Substitutions in a minibinder modeled against a Brevibacillus DUF3870 protein

The target is a DUF3870 domain-containing protein from Brevibacillus, and the sequence used may represent a single domain of it. The site considered here is a set of strands bordered by loops and helices. All structures and binding outcomes below are computational predictions, not experimental measurements.

Target sequence: MSRSNSLVMTAGFAEFPKDTSLHEVYRMIGCVMIVDKETETIHDISFTFVMELSNQFLANLLRGVSLRNGLDEVRKRLKESIKVPGVGAIQYAIQQAYDRYCELK

Starting binder sequence: SLEDFVEFIKGLPEELRNFVIRVLQLLLKFSDEGGDKDLFQSFIDVLKEFIEESPAVDPDGADAFLAAFKAFRNGDGKEALKDILEAVKKQ

Modelled complex:
Amino acid sequence: MSRSNSLVMTAGFAEFPKDTSLHEVYRMIGCVMIVDKETETIHDISFTFVMELSNQFLANLLRGVSLRNGLDEVRKRLKESIKVPGVGAIQYAIQQAYDRYCELK
Amino acid sequence: SLEDFVEFIKGLPEELRNFVIRVLQLLLKFSDEGGDKDLFQSFIDVLKEFIEESPAVDPDGADAFLAAFKAFRNGDGKEALKDILEAVKKQ
Repeated sequence: MSRSNSLVMTAGFAEFPKDTSLHEVYRMIGCVMIVDKETETIHDISFTFVMELSNQFLANLLRGVSLRNGLDEVRKRLKESIKVPGVGAIQYAIQQAYDRYCELK
Repeated sequence: SLEDFVEFIKGLPEELRNFVIRVLQLLLKFSDEGGDKDLFQSFIDVLKEFIEESPAVDPDGADAFLAAFKAFRNGDGKEALKDILEAVKKQ
């Protein structure tokens, strides 16, 4: 039995604040999130950063996180681990992907 | 057709083109984990909405993207996506 029957792929996008170095380099950030709807957990997630190390760090930080309480745990992990301007854009991109997931389930 | 996808992407403003290329690279990465046509279509619909709402994108360009995508869905989406990314990188 393929596990792909329980997986939902969603996406979200956001623009970095104009007065940040992240806006000067990237302008926008995209997020692709795969959710296992049977367990309601993030099966995998990645972002459109040029530096793959950044995408891998965020993926490792969030993979396996439960979405049963919305994005509370996601926000907690981001707040504890990401201390740079522009984290709000990352949060907004994830929020958009989550809202789309909620429409699909 | 595949060529219509490539020409559409190459015709985008540089910043949007680079963003779309990165989004397609992510789609390729995740297609191995459960990429059927419905999951792929759902992701492309979200991307289309984003492109249509972007102030940097002409609405006619967004319609051309959708038309190229409809032609794309009838083939092997994973293999076609690889060909698109290779062709776009070869300025």

The binder is a helical, 91-residue minibinder whose starting sequence cannot be placed on the target with confidence. Each trial is compared with the working design, the best one up to that point. Substitutions always refer to the binder.

Trial 1 makes Leu47→Met and Phe50→Val in helix 3. When the pair is modeled, the complex with the target is essentially unaffected. Both positions remain hydrophobic, and the binding geometry is uncertain before and after, so the result says little about either. The starting sequence remains the working design.

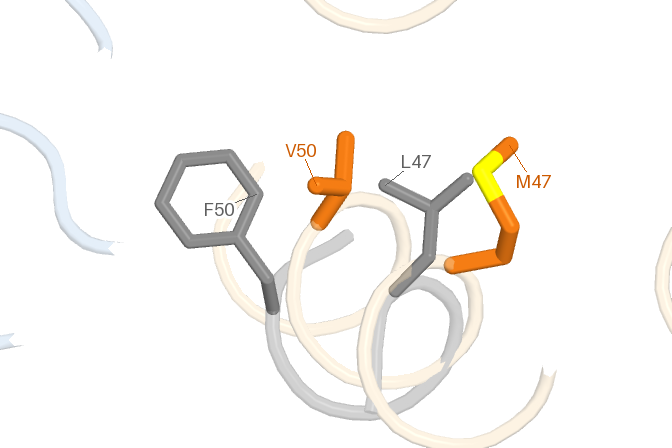
Phe50→Val and Leu47→Met, with the old binder laid onto the new pose and no target residue near enough to draw; close-ups show old side chains in gray, new ones in orange and target residues in blue. Each close-up shows one of several predicted models, with close polar atoms joined by dashes; the discussion ignores those that don't recur across predictions.

Trial 2 makes Leu27→Met in helix 2 and Leu39→Met in helix 3. The predicted consequence is preserved binding. Methionine is a more flexible hydrophobic residue of about leucine's size, and the exchange leaves the binder without a defined placement. Neither substitution is kept.

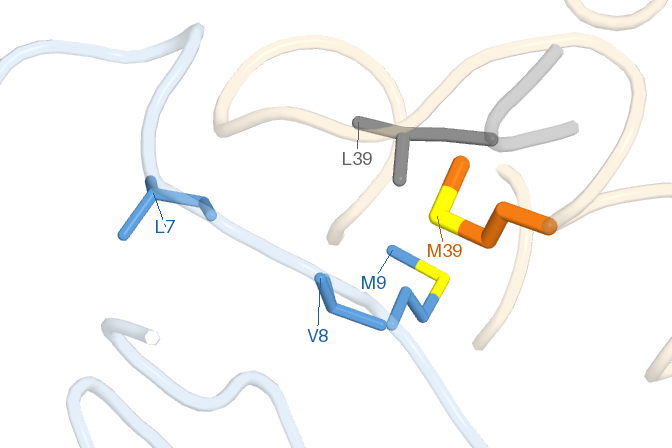
Leu39→Met, shown with target Leu7, Val8 and Met9.

Trial 3 combines Phe30→Met in helix 2 with Glu33→Lys in the following loop. Should these be adopted, the target is expected to be held more weakly. One removes an aromatic ring and the other reverses a charge, but no reliable contacts are available to explain the decline. Both are discarded.

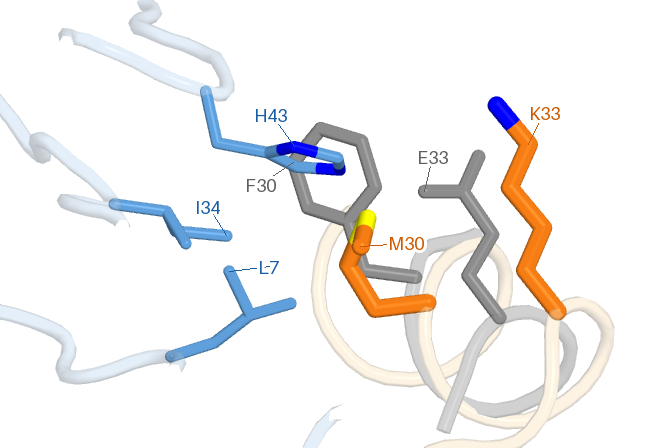
Phe30→Met and Glu33→Lys with target Leu7, Ile34 and His43, the old binder laid onto the new pose.

Trial 4 makes Arg22→Glu and Phe30→Arg, both in helix 2. With these, the binder is predicted to grip the target worse. The helix loses an aromatic residue and has its charges rearranged. Its position on the target is still unresolved, so the cause cannot be located, and the working design stands.

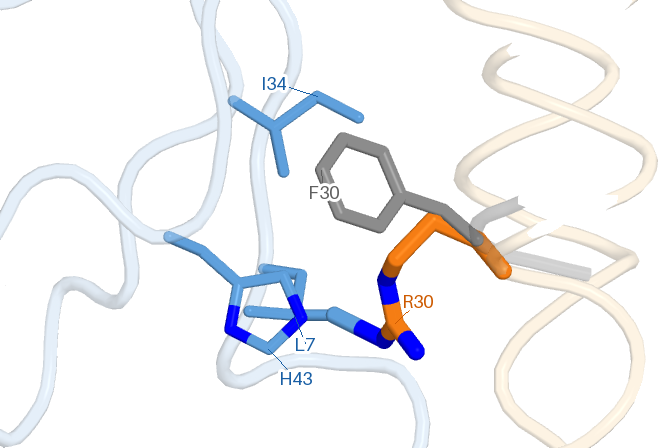
Phe30→Arg with target Leu7, Ile34 and His43, the old binder laid onto the new pose.

Trial 5 pairs Phe30→Tyr in helix 2 with Asp38→Glu in helix 3. When these are modeled, the complex is stabilized, and a defined interface appears. Tyr30 rests against target Ile34, His43 and Asp44 and forms a hydrogen bond with Asp44. Glu38 lies against target Val8 and makes a salt bridge with target Lys37. Tyrosine plausibly suits this partly polar patch because it adds a hydroxyl while retaining the ring, and glutamate may reach the lysine more easily than the shorter aspartate. Their shares cannot be separated, and both enter the working design.

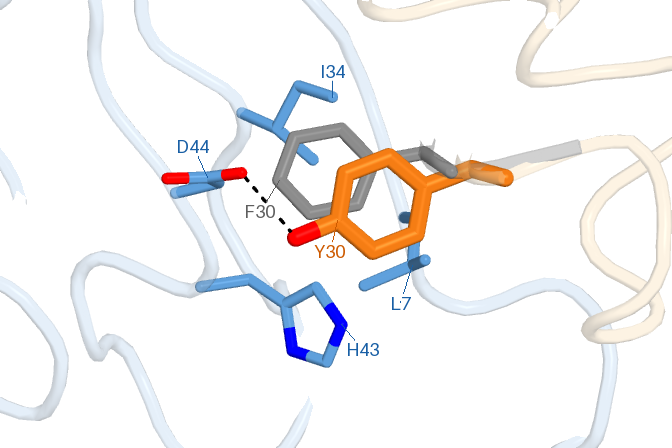
Phe30→Tyr with target Leu7, Ile34, His43 and Asp44, the old binder laid onto the new pose.

Trial 6 makes Glu38→His and Ser42→Leu in helix 3. The computed consequence is weakened binding, and the placement becomes uncertain again. Histidine lacks the negative charge that pairs Glu38 with target Lys37. Ser42 in the working design sits against target Val8 and Met9 and hydrogen-bonds to the Met9 backbone. A leucine side chain cannot make that bond and may crowd the strand. Neither substitution is retained.

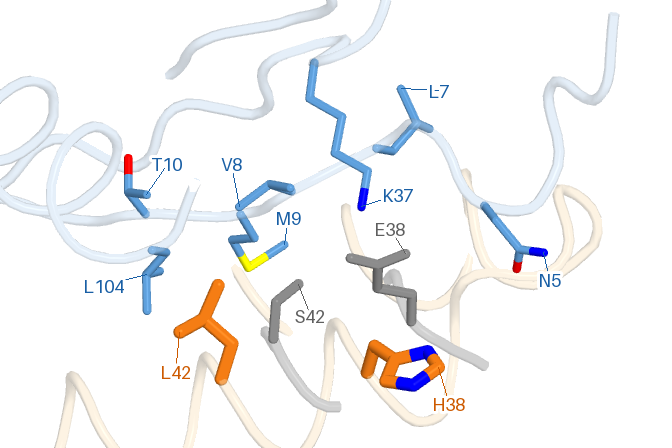
Ser42→Leu and Glu38→His, shown with target Asn5, Leu7, Val8, Met9, Thr10, Lys37 and Leu104.

Trial 7 introduces Tyr30→Lys in helix 2 and Leu39→Glu in helix 3. Should these be adopted, the target is predicted to be held far more weakly, with no dependable binding geometry. Lysine could in principle pair with target Asp44, but it gives up the ring that covers target Ile34 and His43. Glutamate puts a charge where Leu39 touches the nonpolar target residues Leu7 and Val8. Either could account for the loss, and both are dropped.

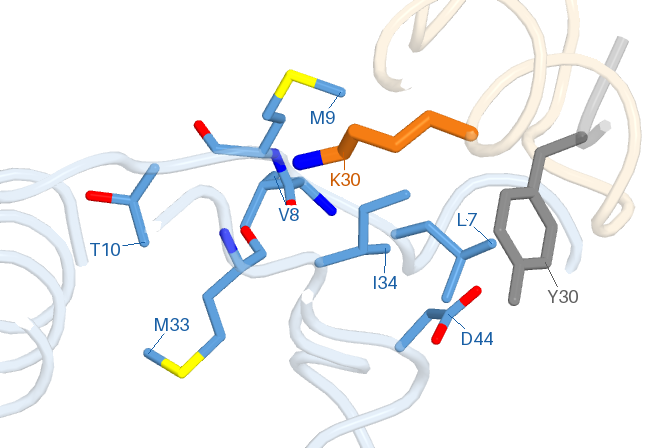
Tyr30→Lys with target Leu7, Val8, Met9, Thr10, Met33, Ile34 and Asp44, the variant laid onto the earlier design's pose.

Trial 8 makes Val23→Ala in helix 2 and Ser54→Val in the loop after helix 3. With these, the modeled binder grips the target far better. Alanine retains valine's contacts with target Met9 and Val32, while position 54 has no consistent target contact in either form. Elsewhere, binder Arg22 now meets target Ser46, and binder Tyr30 reaches target Leu7. A smaller residue at 23 may let helix 2 settle closer to the strands, although an indirect effect of Val54 cannot be excluded. Both are carried forward.

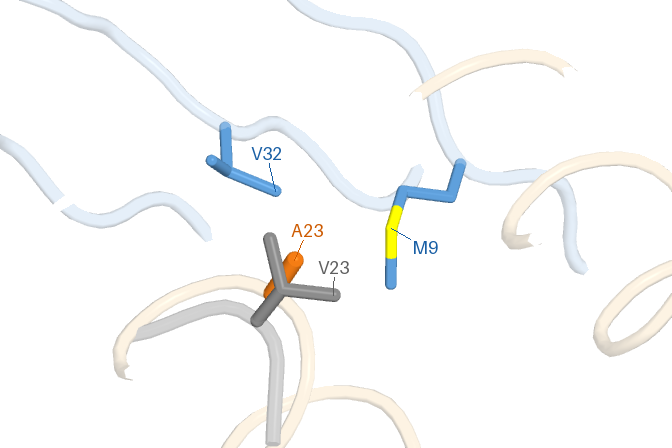
Val23→Ala, shown with target Met9 and Val32.

Trial 9 makes Glu15→His in helix 2 and Phe43→Glu in helix 3. When the pair is modeled, the complex is strongly destabilized and loses its defined arrangement. Glu15 only grazes target Tyr26, Arg27, Met28 and Thr48, whereas Phe43 lies against target Met9. Placing a carboxylate beside that nonpolar side chain is the likelier cause, though the trial does not isolate it. The working design is unchanged.

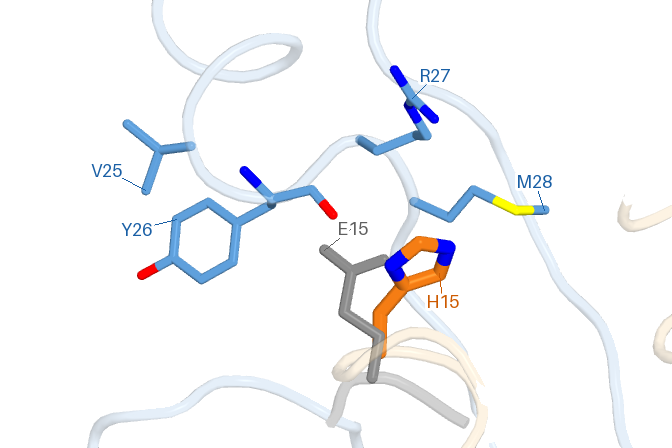
Glu15→His, shown with target Val25, Tyr26, Arg27 and Met28.

Trial 10 makes Phe19→Ser and Lys29→Ser in helix 2. The predicted consequence is greatly weakened binding, with no trustworthy placement. Phe19 covers target Ala11, Val32 and Thr48, a largely nonpolar surface that serine is too small and polar to fill. Lys29 forms a salt bridge with target Asp44, although it also lies near the like-charged target Arg63. Any relief of that repulsion appears insufficient to offset the losses, and the pair is set aside.

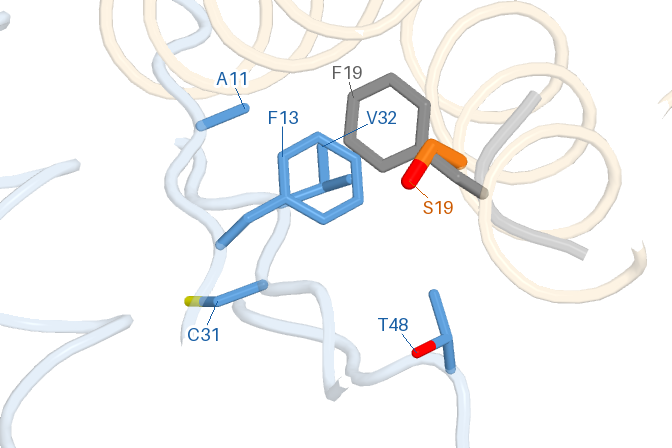
Phe19→Ser with target Ala11, Phe13, Cys31, Val32 and Thr48, the variant laid onto the earlier design's pose.

Trial 11 combines Ala23→Tyr in helix 2 with Leu39→Ile in helix 3. Should these be adopted, the target is expected to be held much more weakly, and the binder's position becomes uncertain. Ala23 faces target Met9 and Val32, where there is probably no room for tyrosine, a reading consistent with trial 8. Isoleucine remains hydrophobic, but its branching could also disturb the fit that Leu39 has with target Val8. Neither is kept.

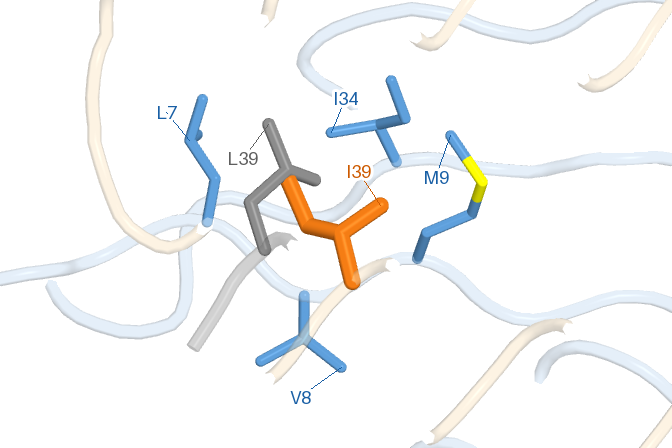
Leu39→Ile, shown with target Leu7, Val8, Met9 and Ile34.

Trial 12 makes Asn18→Leu in helix 2 and Glu49→Asp in helix 3. With these, the binder is predicted to grip the target better. Asn18 touches target Thr48, and leucine extends this contact to Val50 in the same loop, suggesting that a nonpolar side chain suits the spot. Asp49 keeps the salt bridge with target Arg100 but no longer packs against it. Binder Leu16 also gains contact with target Phe13, while binder Ala23 loses target Met9. Both substitutions join the working design.

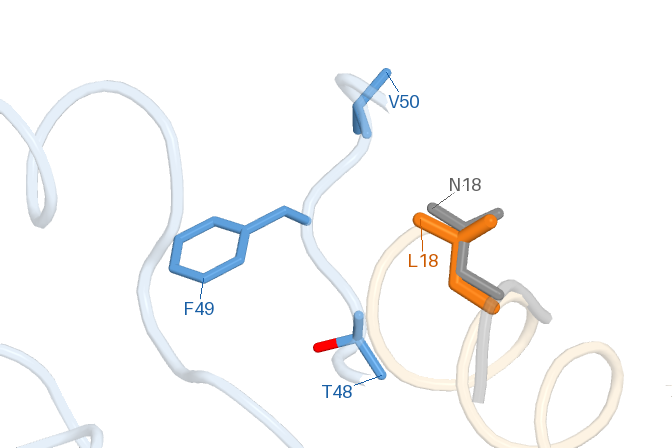
Asn18→Leu, shown with target Thr48, Phe49 and Val50.

Trial 13 makes Gln41→Glu in helix 3 and Ala67→Lys in helix 4. When these are modeled, the complex is about as stable as before. Neither position engages the target consistently before or after, which probably explains why the new charges are tolerated. They are not carried forward.

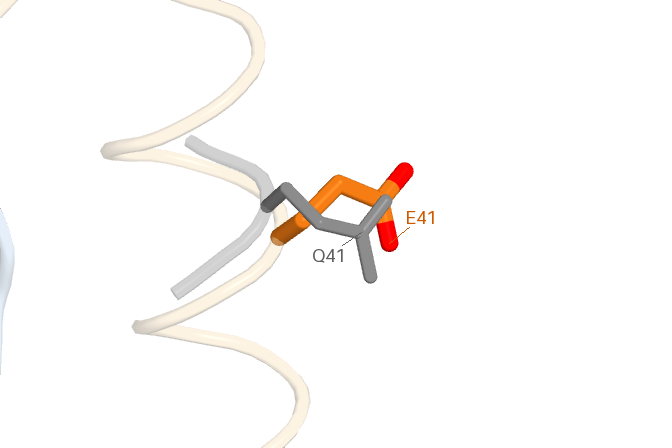
Gln41→Glu, with no target residue near enough to draw.

Trial 14 combines Arg22→Asn and Lys29→Pro in helix 2, Asp32→Glu in the next loop, and Asp49→Thr in helix 3. The computed consequence is much weaker binding. Arg22 lies against target Ser46 and Phe47, hydrogen-bonds to the backbone of target Phe47 and Phe49, and pairs with target Glu52. The shorter, neutral asparagine only touches and hydrogen-bonds to Ser46. Pro29 loses the salt bridge with target Asp44 and may distort the helix, Thr49 merely brushes target Arg100, and Glu32 loses a marginal contact with target Ser4.

Binder Leu16 and Leu18 also lose their packing on the target. New contacts from binder Leu27 and Leu39 to target Met9, and a hydrogen bond from binder Tyr30 to target His43, do not compensate. The lost charge pairs are a plausible cause, but no single substitution can be blamed, and all are discarded.

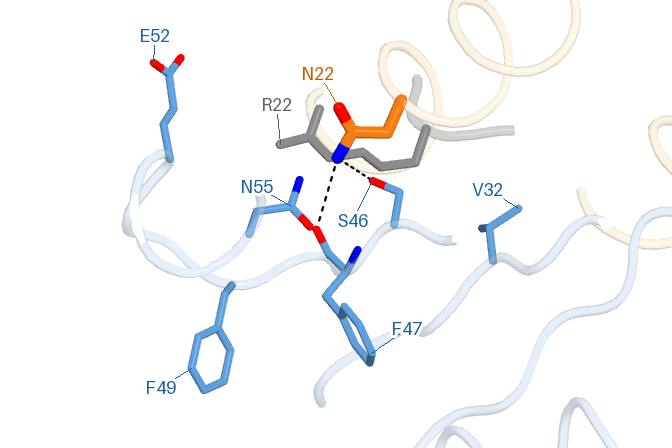
Arg22→Asn, shown with target Val32, Ser46, Phe47, Phe49, Glu52 and Asn55.

Trial 15 makes Phe43→Met in helix 3 and Asp60→Glu in helix 4. Should these be adopted, the target is predicted to be held more weakly. Met43 still touches target Met9, and position 60 makes no lasting contact with either side chain, so the contacts do not explain the decline. Together with trial 9, the result hints that the rigid ring at 43 is useful. The working design stands.

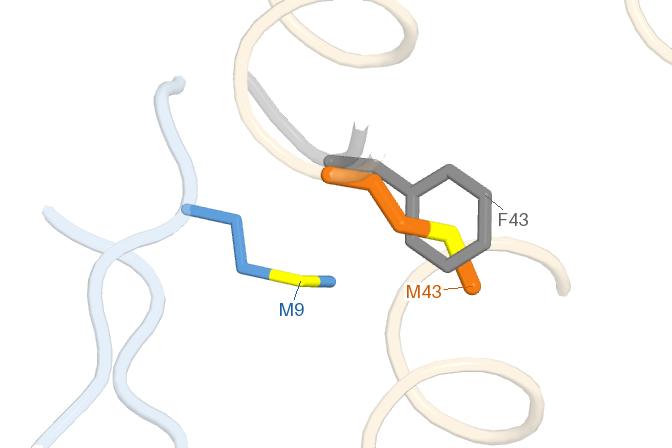
Phe43→Met, shown with target Met9.

Trial 16 combines Leu27→Tyr in helix 2, Asp36→Ser and Lys48→Ala in helix 3, and Ala68→Thr in helix 4. With these, the modeled binder grips the target better. Where Asp36 simply rests against target Ser4, Ser36 forms a hydrogen bond with it, backbone to backbone. Binder Leu26 also gains contact with target Ile45. Tyr27, like leucine, only skims target Met9, and positions 48 and 68 remain without persistent contacts. A small adjustment in fit may underlie the gain, which belongs to the set as a whole. All four are carried forward.

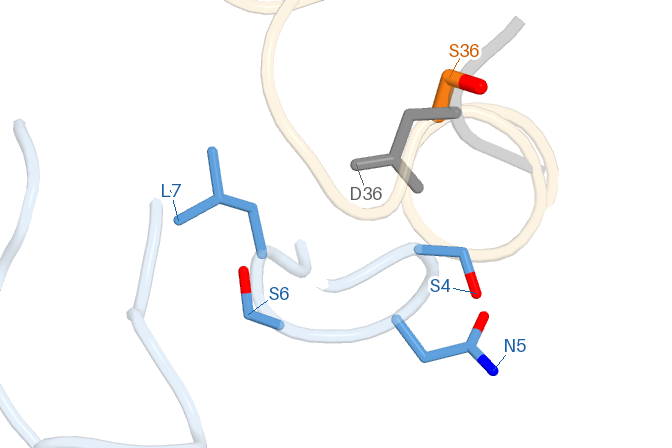
Asp36→Ser, shown with target Ser4, Asn5, Ser6 and Leu7.

Trial 17 makes Ile51→Leu in helix 3 and Pro55→Gly in the following loop. When the pair is modeled, the complex is largely unaffected. Neither position has a regular target partner in either design. Binder Leu26 loses its contact with target Ile45, suggesting that this contact matters little by itself. The substitutions are not kept.

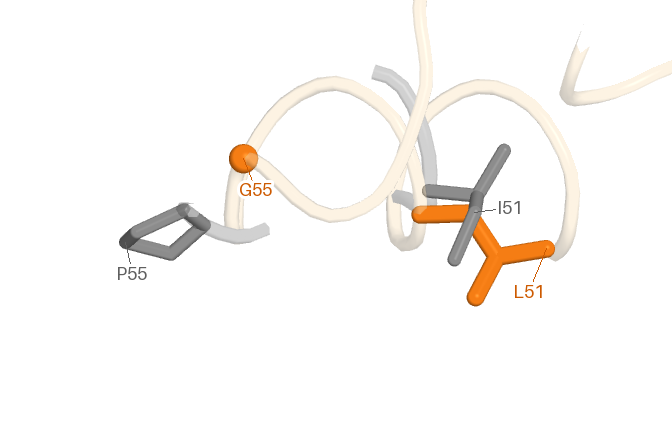
Ile51→Leu and Pro55→Gly, with no target residue near enough to draw.

The best design overall is that of trial 16, which carries Asn18→Leu, Val23→Ala, Leu27→Tyr, Phe30→Tyr, Asp36→Ser, Asp38→Glu, Lys48→Ala, Glu49→Asp, Ser54→Val and Ala68→Thr. It is predicted to bind far better than the starting sequence, and its interface is modeled with confidence.

Final binder sequence: SLEDFVEFIKGLPEELRLFVIRALQLYLKYSDEGGSKELFQSFIDVLADFIEEVPAVDPDGADAFLATFKAFRNGDGKEALKDILEAVKKQ

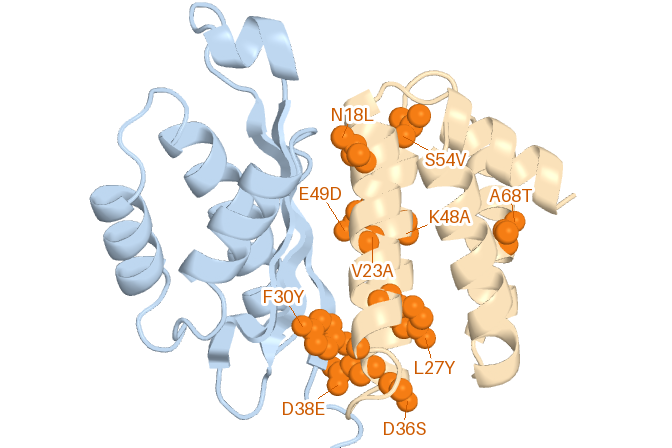
The whole final complex, with the target in pale blue, the binder in pale orange and side chains that differ from the start as orange spheres.

The predictions favor a binder that lays helices 2 and 3 across the target's strands with nonpolar side chains of suitable size. On helix 2, these are Leu18 against target Thr48 and Val50, Phe19 over target Ala11, Phe13, Val32 and Thr48, a small residue at 23 facing target Val32, and Leu26 against target Val32, Ile34 and residues 44 to 46. At 30, tyrosine offers both a ring for target Leu7, Ile34 and His43 and a hydrogen bond to target Asp44. On helix 3, Leu39, Phe43, Val46 and Phe50 cover the target strand from Val8 to Phe13.

Around this core, the models favor complementary polar groups: binder Arg22 for target Glu52 and the nearby backbone, Lys29 for target Asp44, Glu38 for target Lys37, and an acidic residue at 49 for target Arg100. A small hydrogen-bonding residue at 42 suits the backbone of target Met9, and the binder backbone at 35 and 36 bonds to target Ser4. The changes to avoid are bulk at 23 or 42, loss of the rings at 19, 30 or 43, acidic residues at 39 or 43, and removal of the salt bridges. Because every trial changes several residues at once, these preferences for individual positions remain inferences.